# Designing a minibinder against a putative antidote protein from Slackia

The target is a putative addiction module antidote protein from Slackia, possibly a single domain of it.

Target sequence: MRTKFTSWDIQEYLKTEEDIADYLNAAIEENDPEFLQVALGDIARARGMMELSRQTGLSREHLYRALSKDGNPRIKTVEKILDALGVEMVFRKKSPKGKSADSVM

Starting binder, 72 residues: LSRYERAFFRFAWLSLERKSGTPISEEEFQEAAEEYYDGIITPEALRERILRLSGSEELAEESLEELKKLAQ

The two are predicted to dock like this:
Amino acid sequence: MRTKFTSWDIQEYLKTEEDIADYLNAAIEENDPEFLQVALGDIARARGMMELSRQTGLSREHLYRALSKDGNPRIKTVEKILDALGVEMVFRKKSPKGKSADSVM
Amino acid sequence: LSRYERAFFRFAWLSLERKSGTPISEEEFQEAAEEYYDGIITPEALRERILRLSGSEELAEESLEELKKLAQ
């Protein structure tokens, strides 16, 4: 008797800029760029695509395409979206373990 | 466990750790959340585990409510 998560379920938990940052940081840990784009899309829909469109200057249609798992947004587009969402990217040194080290390919 | 479920559990853990202001073991939180969604422990048992991890009855109740909405 267990319910699977969907993207719609997560949206109700994305109410503050702190929540948004927590979710993005959680999503990035999957090491899956398509999932990161899905997570951004979830956040954008939770905060309002019309409002995000106004703040970024991008049409709603372009936002939907850019934020789909098949989208390939430019880094400048991502930066505009994050700025409108009230969050910023910060970088840390990569942790040395857990996943298989891809030391030689 | 799907990538959505993993990400949501990690999100819930990050939120709890941020709000509590103390380090919280991700492994222990993930184990409790997974046992709850697998039907192994009750909502009350989950709340008690989160309480032990966070030291806050208020935050444990918030986390429980976040996780519980998926068990309709």
């Amino acid at each position: 008797m267990r319910t699977k998560f969907t993207s719609w379920d997560i949206q109700e938990y994305l109410k503050t800029e702190e929540d948004i940052a927590d979710y993005l940081n959680a999503a990035i840990e999957e090491n899956d760029p398509e999932f990161l784009q899905v997570a951004l899309g979830d956040i954008a829909r939770a905060r309002g695509m019309m409002e995000l469109s106004r703040q970024t200057g991008l049409s709603r249609e372009h936002l939907y395409r850019a934020l789909s798992k098949d989208g390939n947004p430019r880094i400048k587009t991502v930066e505009k979206i994050l700025d409108a969402l009230g969050v910023e990217m910060v970088f840390r040194k990569k942790s040395p373990k857990g996943k298989s080290a891809d030391s030689v390919m | 466990l799907s990538r959505y479920e993993r990400a949501f559990f990690r999100f819930a853990w990050l939120s709890l750790e941020r709000k509590s202001g103390t380090p919280i073991s991700e492994e222990e939180f993930q184990e409790a959340a997974e046992e709850y969604y697998d039907g192994i422990i009750t909502p009350e048992a989950l709340r008690e585990r989160i309480l032990r991890l966070s030291g806050s009855e208020e935050l444990a109740e918030e986390s429980l409510e976040e996780l519980k909405k998926l068990a309709q």

The site lies mainly in the target's N-terminal region, where Phe5, Ile10, Tyr13, Tyr23 and Phe35 offer nonpolar surface among acidic residues such as Asp19, Asp22, Glu30 and Asp32. All structures and changes in binding described here are predicted, not measured.

Each mutant is compared with the template, the best design so far. Replaced residues are always the binder's, and the partners they contact are the target's.

## Mutant 1

Leu14 in helix 1 rests against target Asp22, Asn25 and Ala26, while Arg47 in helix 3 has no lasting partner. What do Leu14→Phe and Arg47→Ala do?

Prediction: Affinity falls, and the template stays. Phe14 meets the same partners and Ala47 has none, so the contacts leave the loss unexplained.

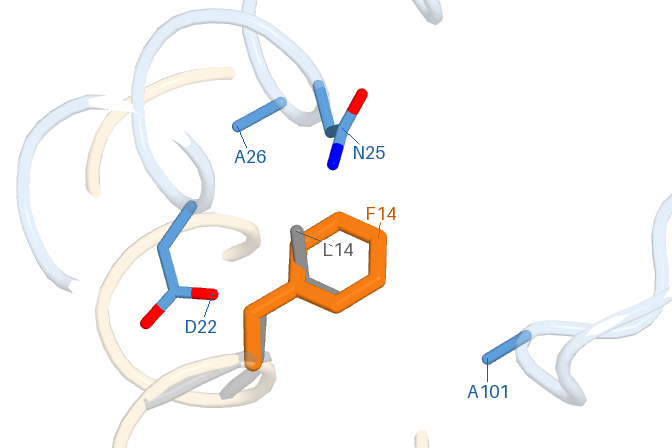
Leu14→Phe near target Asp22, Asn25 and Ala26, with the old side chain gray, the new one orange and target residues blue. Throughout, dashed lines are the polar contacts of just the one model drawn; some don't hold up in repeat predictions, and the text doesn't count them.

## Mutant 2

Ala7 touches target Phe35, Arg18 forms salt bridges with Asp19 and Asp22, Tyr37 meets Arg2 and Phe5, and Lys69 lies against Tyr13. How do Ala7→Ser, Arg18→Lys, Tyr37→His and Lys69→Arg fare?

Prediction: The mutant is expected to be a much weaker binder, with no reliable placement on the target. Preserving charge and rough size does not guarantee a fit, though no single replacement can be blamed.

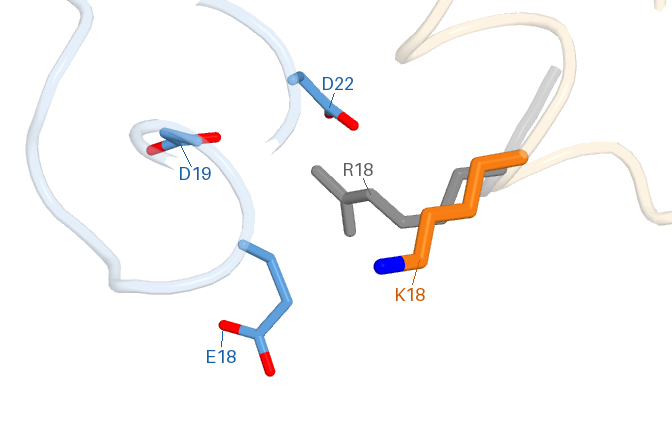
Arg18→Lys, laid onto the template's pose, near target Glu18, Asp19 and Asp22.

## Mutant 3

Along helix 1, Glu5 touches target Phe5, Arg6 pairs with Glu30, Ala7 meets Phe35, and Leu14 sits by Ala26. What follows from Glu5→Lys, Arg6→Phe, Ala7→Met and Leu14→Pro?

Prediction: The modelled interaction gets far weaker, and the pose is uncertain. Proline lacks the backbone NH that a helix needs, so it may distort the main binding helix. Losing Arg6's charge could also contribute.

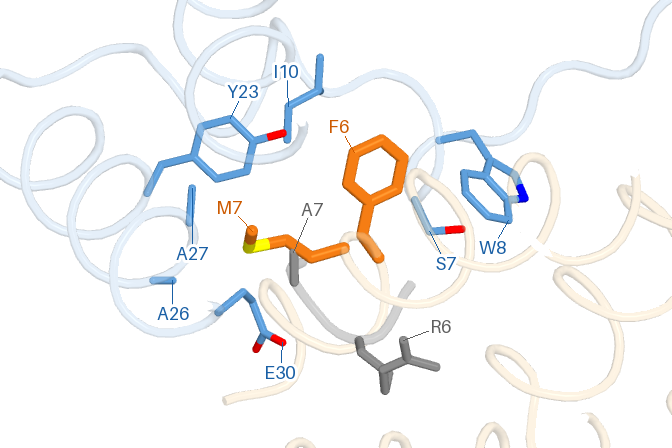
Ala7→Met and Arg6→Phe near target Tyr23, Ala26, Ala27 and Glu30.

## Mutant 4

Phe8 in helix 1 nestles among target Phe5, Ile10 and Tyr13. What does Phe8→Leu do alone?

Prediction: Affinity drops sharply, and no dependable complex emerges. Leucine is also hydrophobic, so this aromatic cluster probably needs the size or flat face of the ring.

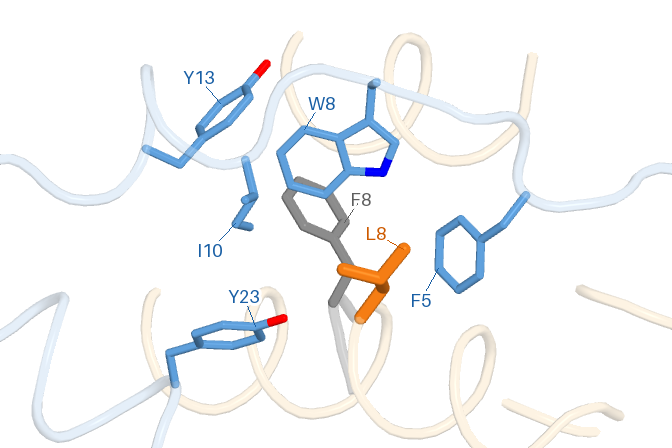
Phe8→Leu near target Phe5, Ile10 and Tyr13.

## Mutant 5

Glu5 touches target Phe5, and Lys69 in helix 4 leans on Tyr13. What is the effect of Glu5→Asn with Lys69→Glu?

Prediction: A much weaker binder is expected, its position unresolved. Glu69 would bring negative charge near target Glu12, a plausible source of repulsion, but Asn5 may share responsibility.

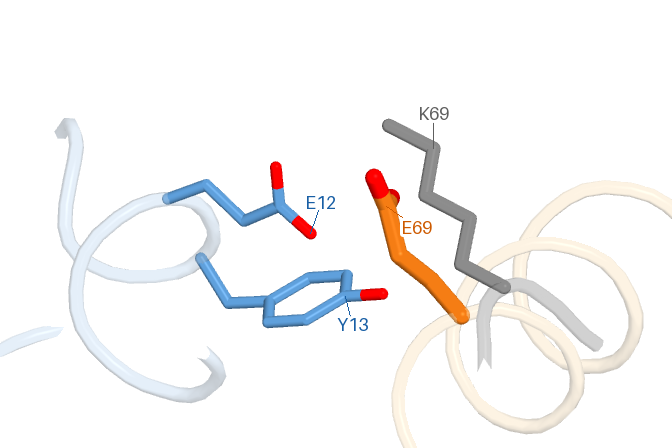
Lys69→Glu, laid onto the template's pose, near target Glu12 and Tyr13.

## Mutant 6

Arg18 pairs with target Asp19 and Asp22, and Asp38 with Arg2. Lys69 touches Tyr13, and Leu70 covers Phe5 and Asp9. What happens with Arg18→Leu, Asp38→Asn, Lys69→Arg and Leu70→Asn?

Prediction: Affinity falls steeply, and the binder finds no convincing orientation. Neutral residues at 18 and 38 cannot form salt bridges, and asparagine is a poor cover for an aromatic ring. Any of these could matter.

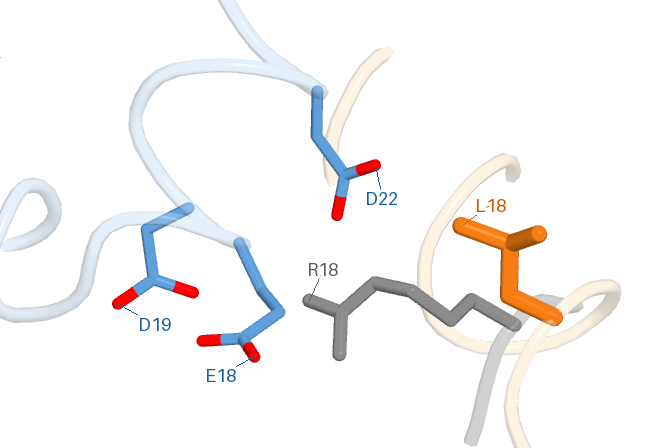
Arg18→Leu, laid onto the template's pose, near target Glu18, Asp19 and Asp22.

## Mutant 7

Leu14 and Arg18 flank target Asp22, Leu70 meets Phe5 and Asp9, and Ala71, in the binder's tail, grazes Thr3. How do Leu14→Tyr, Arg18→Asn, Leu70→Asp and Ala71→Phe perform?

Prediction: The modelled interaction weakens greatly, leaving no trustworthy pose. Removing a positive charge at 18 and adding a negative one near target Asp9 may both suit this acidic surface poorly.

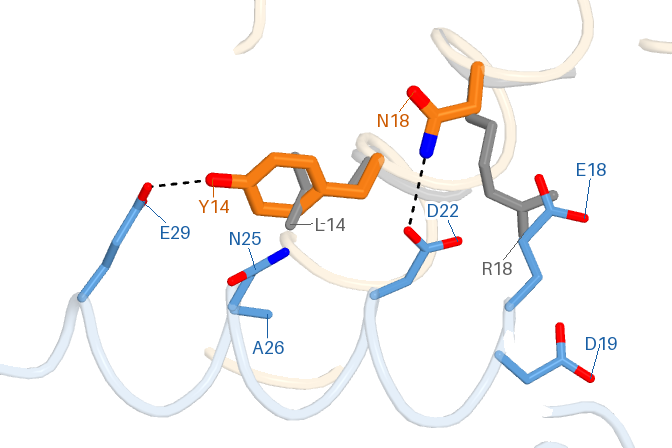
Leu14→Tyr and Arg18→Asn near target Asp19, Asp22, Asn25 and Ala26.

## Mutant 8

Phe9 in helix 1 contacts target Phe5, and Lys69 contacts Tyr13. What comes of Phe9→Leu with Lys69→Arg?

Prediction: Affinity rises, and this mutant becomes the template. Arg69 forms a salt bridge with Glu12 and a hydrogen bond to Tyr13. Leu9 has no steady partner, and binder Tyr37 stops resting on Arg2. Arginine's reach and extra hydrogen-bond donors may explain the gain, although it is not isolated here and does not rescue mutants 2 and 6.

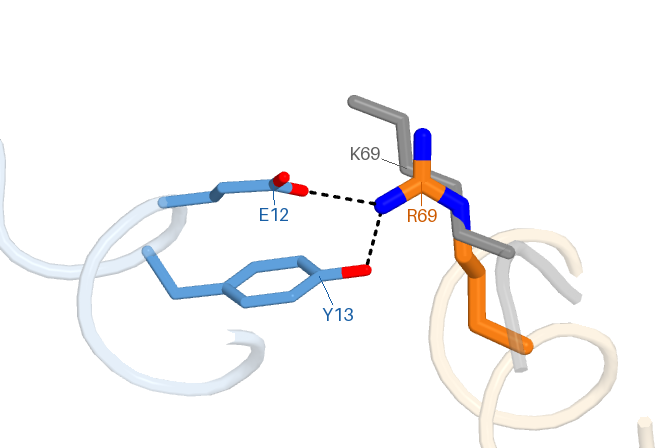
Lys69→Arg near target Glu12 and Tyr13.

## Mutant 9

Arg3 pairs with target Asp32, Tyr4 touches Phe35 and hydrogen-bonds to Asp42, and Phe8 sits in the aromatic cluster. Tyr37 now has no lasting partner. What do Arg3→Phe, Tyr4→Phe, Phe8→Gln and Tyr37→Phe do?

Prediction: This is expected to be a far weaker binder, and it cannot be placed with confidence. Given mutant 4, losing the ring at 8 may be enough, but Arg3's charge goes too.

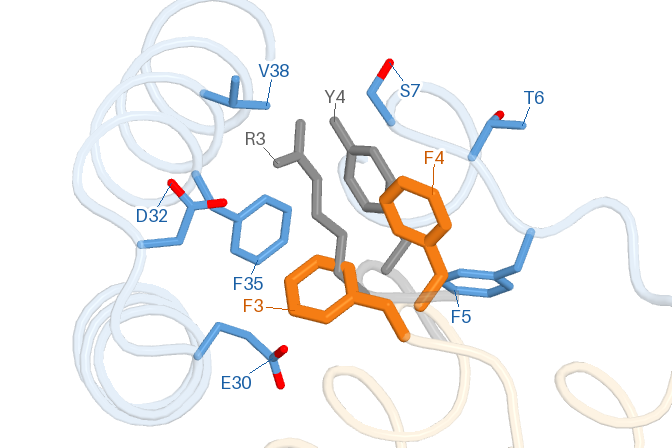
Arg3→Phe and Tyr4→Phe, laid onto the template's pose, near target Ser7, Asp32 and Phe35.

## Mutant 10

Glu5 only brushes target Thr3 and Phe5, while Arg10 lies across Ala26 and Glu29. How does the binder respond to Glu5→Gln and Arg10→His?

Prediction: The modelled interaction gets weaker, so the template is kept. Gln5 hydrogen-bonds to the backbone of Thr3 and His10 keeps the same partners, but binder Arg69 loses its hydrogen bond to Tyr13. Mostly neutral histidine may suit the nearby acids less well than arginine.

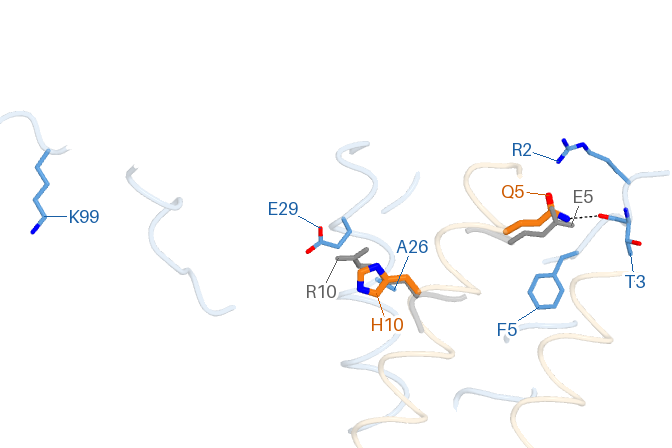
Arg10→His and Glu5→Gln near target Thr3, Phe5, Ala26 and Glu29.

## Mutant 11

Glu66 in helix 4 rests on target Tyr13. What does Glu66→Met change?

Prediction: A stronger binder is expected, and it becomes the template. Met66 touches the same ring, probably a better match for a flexible nonpolar side chain than for a carboxylate. Elsewhere, binder Phe11 gains contact with target Ile10 and Leu14, while binder Tyr4 leaves Ser7.

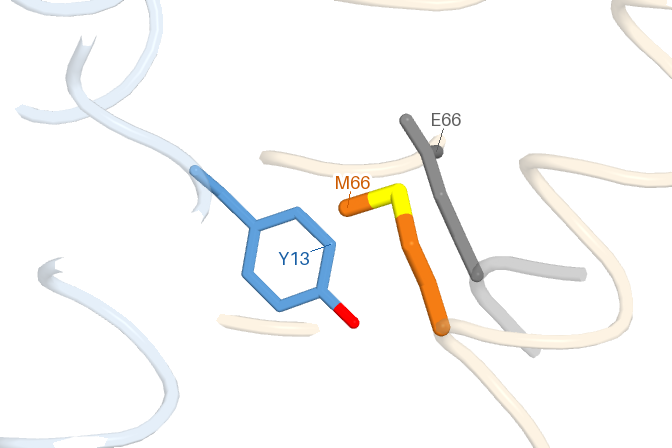
Glu66→Met beside target Tyr13.

## Mutant 12

In helix 2, Glu26, Gln30, Glu31 and Tyr37 all lack steady contact with the target. What results from Glu26→Lys, Gln30→Leu, Glu31→Arg and Tyr37→Arg?

Prediction: Affinity goes up, and the whole set is carried forward. Lys26 forms a salt bridge with Glu29, while the others stay unpartnered. Binder Tyr4 regains Ser7, binder Arg10 reaches Glu30, and binder Phe11 loses target Leu14. The new bridge and a more positive binder may both help against an acidic site.

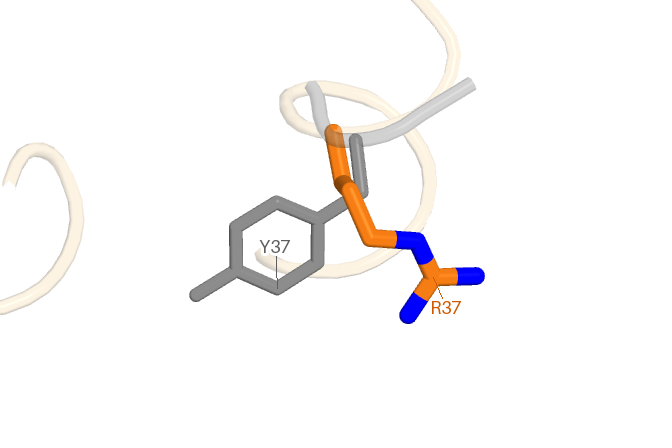
Tyr37→Arg, with no target residue close enough to draw.

## Mutant 13

Leu16 belongs to helix 1 but has no lasting target partner. Does Leu16→Val matter?

Prediction: Affinity is essentially unchanged, and the template stands. Val16 also stays clear of the target, which probably explains the tolerance.

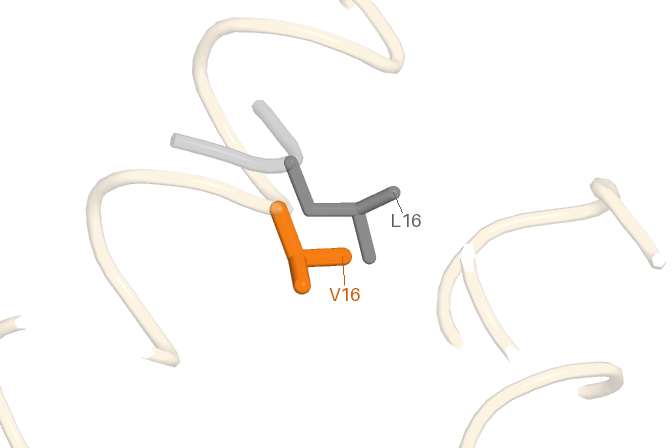
Leu16→Val, with no target residue within drawing range.

## Mutant 14

Tyr4 spans target Thr6, Ser7, Phe35, Val38 and Asp42. Lys26 pairs with Glu29, Met66 covers Tyr13, and Glu58 in helix 4 has no partner. What about Tyr4→Ile, Lys26→Ala, Glu58→Ala and Met66→Ala?

Prediction: The modelled interaction becomes much weaker, and the arrangement is in doubt. Alanine can supply neither the salt bridge at 26 nor much cover at 66, and branched isoleucine may fit poorly at 4. Their effects cannot be separated.

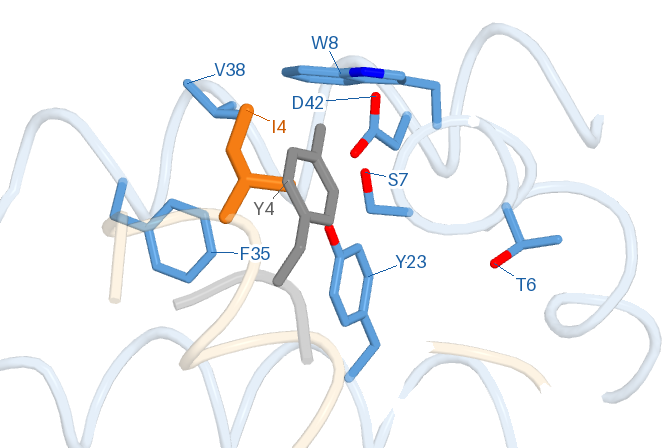
Tyr4→Ile near target Ser7, Phe35, Val38 and Asp42.

## Mutant 15

Glu65 in helix 4 makes no regular contact with the target. What does the charge reversal Glu65→Arg do?

Prediction: The modelled interaction is about as strong as before, and the replacement is not kept. Arg65 finds no partner either, suggesting that positive charge depends on placement to be useful.

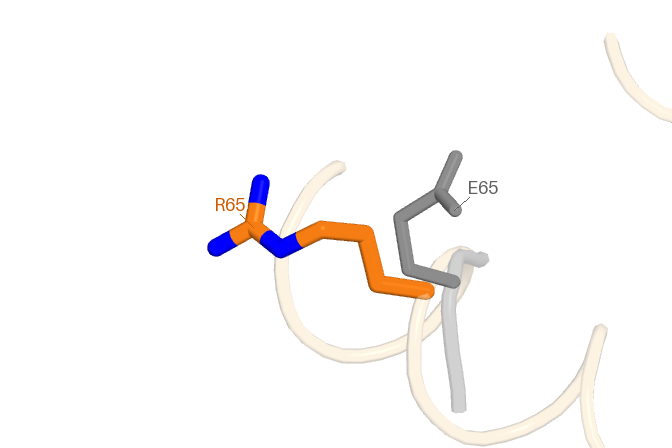
Glu65→Arg, with no target residue near enough to show.

## Mutant 16

Arg3 pairs with target Asp32 and Glu34, Arg6 with Glu30, and Arg18 with Asp19 and Asp22. Ala7 touches Phe35. How do Arg3→Ile, Arg6→Ile, Ala7→Thr and Arg18→Val fare?

Prediction: Affinity plunges, with no credible binding pose. These replacements strip positive charge along helix 1, and their β-branched side chains tend to disfavor helices. Both effects may contribute.

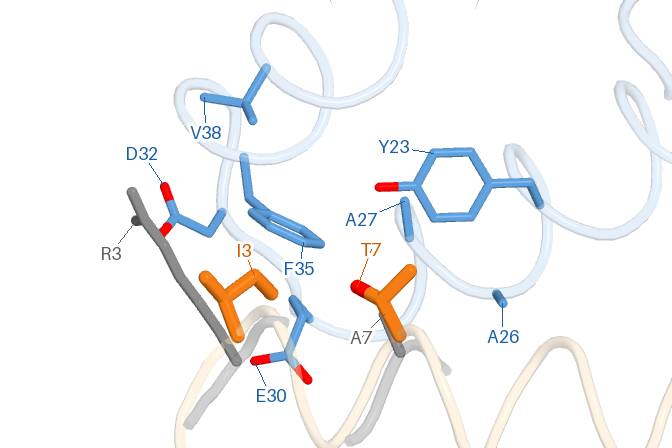
Arg3→Ile and Ala7→Thr, laid onto the template's pose, near target Glu30, Asp32 and Phe35.

## Mutant 17

Tyr4 touches target Thr6, Ser7, Phe35 and Val38 and hydrogen-bonds to Asp42. Leu1 at the N-terminus and Glu27 and Glu34 in helix 2 are unpartnered. What do Leu1→Pro, Tyr4→Met, Glu27→Ser and Glu34→Ser bring?

Prediction: The mutant is expected to be a stronger binder and takes over as template. Met4 gives up Val38 and Asp42 but adds Phe5. Pro1 and Ser34 graze target Met105, and Ser27 grazes Ala101. Binder Arg6 and Leu9 now meet Met105, and binder Arg10 pairs with Asp102. Removing negative charge may let the target's C-terminal end approach, though no replacement earns the credit alone.

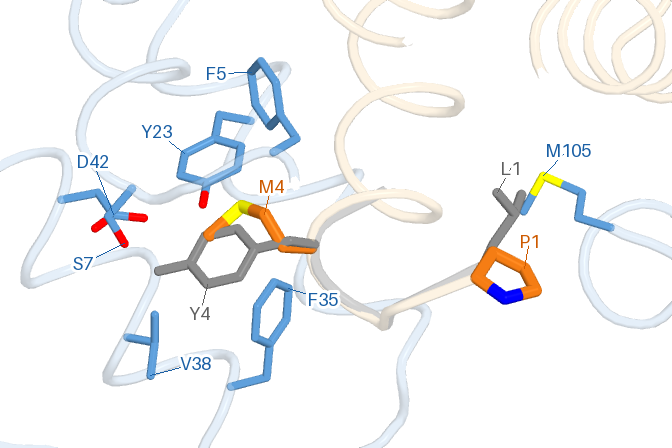
Tyr4→Met and Leu1→Pro near target Phe5, Ser7, Phe35 and Met105.

## Mutant 18

Arg3 lies against target Glu30 and Phe35 and pairs with Asp32 and Glu34. What is the effect of Arg3→Lys?

Prediction: Affinity holds about level, and the template keeps arginine. Lys3 retains the packing and the bridge to Asp32, so the lost bridge to Glu34 appears dispensable.

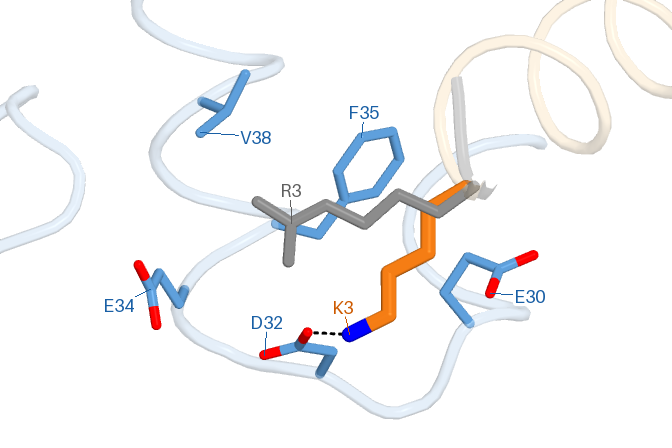
Arg3→Lys near target Glu30, Asp32, Glu34 and Phe35.

## Mutant 19

Arg10 pairs with target Glu30 and Asp102 and hydrogen-bonds to the backbone of Ala26. Arg18 pairs with Asp19 and Asp22, Arg37 brushes Met105, and Met66 covers Tyr13. What follows from Arg10→Tyr, Arg18→Gly, Arg37→Leu and Met66→Glu?

Prediction: A far weaker binder is expected, with no settled pose. The set removes the charges behind the salt bridges at 10 and 18, puts flexible glycine in a helix and undoes mutant 11's replacement. The loss is probably shared.

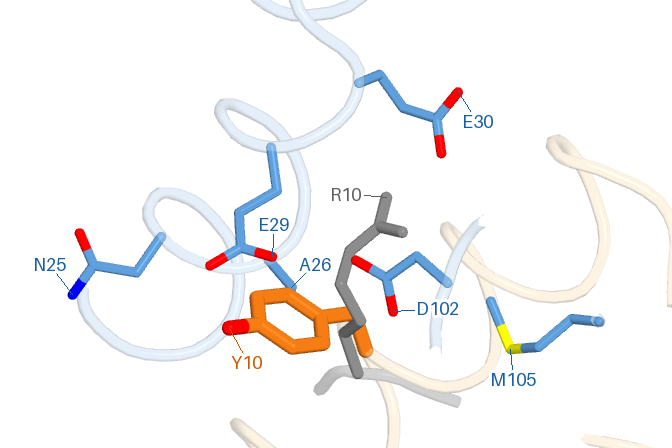
Arg10→Tyr, laid onto the template's pose, near target Ala26, Glu29, Glu30 and Asp102.

## The best design

Mutant 17 is the best overall, combining its own replacements with those of mutants 8, 11 and 12. It is predicted to bind far more strongly than the starting design, with a confidently modelled interface.

Final sequence: PSRMERAFLRFAWLSLERKSGTPISKSEFLRAASEYRDGIITPEALRERILRLSGSEELAEESLEMLKRLAQ

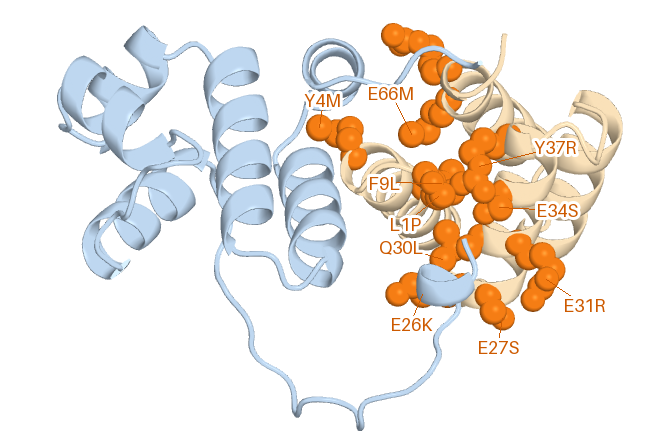
The final complex, with the target pale blue, the binder pale orange and side chains that differ from the start as orange spheres.

## What this target wants

The predictions favor a binder whose first helix combines a nonpolar center with positively charged flanks. Binder Phe8 fills the space among target Phe5, Ile10 and Tyr13, where even leucine falls far short. Binder Met4 and Ala7 meet target Phe35, binder Phe11 spans target Tyr13 and Tyr23, and binder Leu14 rests by target Ala26.

Around this center, the predictions favor basic side chains within reach of target acids: arginine or lysine at binder position 3 for Asp32, arginine at 6 and 10 for Glu30, arginine at 18 for Asp19 and Asp22, and lysine at 26 for Glu29. Most of this evidence comes from grouped replacements. On helix 4, the favored residues are methionine at 66 against target Tyr13, arginine at 69 for target Asp9 and Glu12, and leucine at 70 over target Phe5.

The predictions argue against losing the ring at 8, stripping arginines from helix 1, putting proline or glycine within that helix, and placing acids at 66, 69 or 70. The lone replacements at unpartnered positions 16 and 65 make little predicted difference.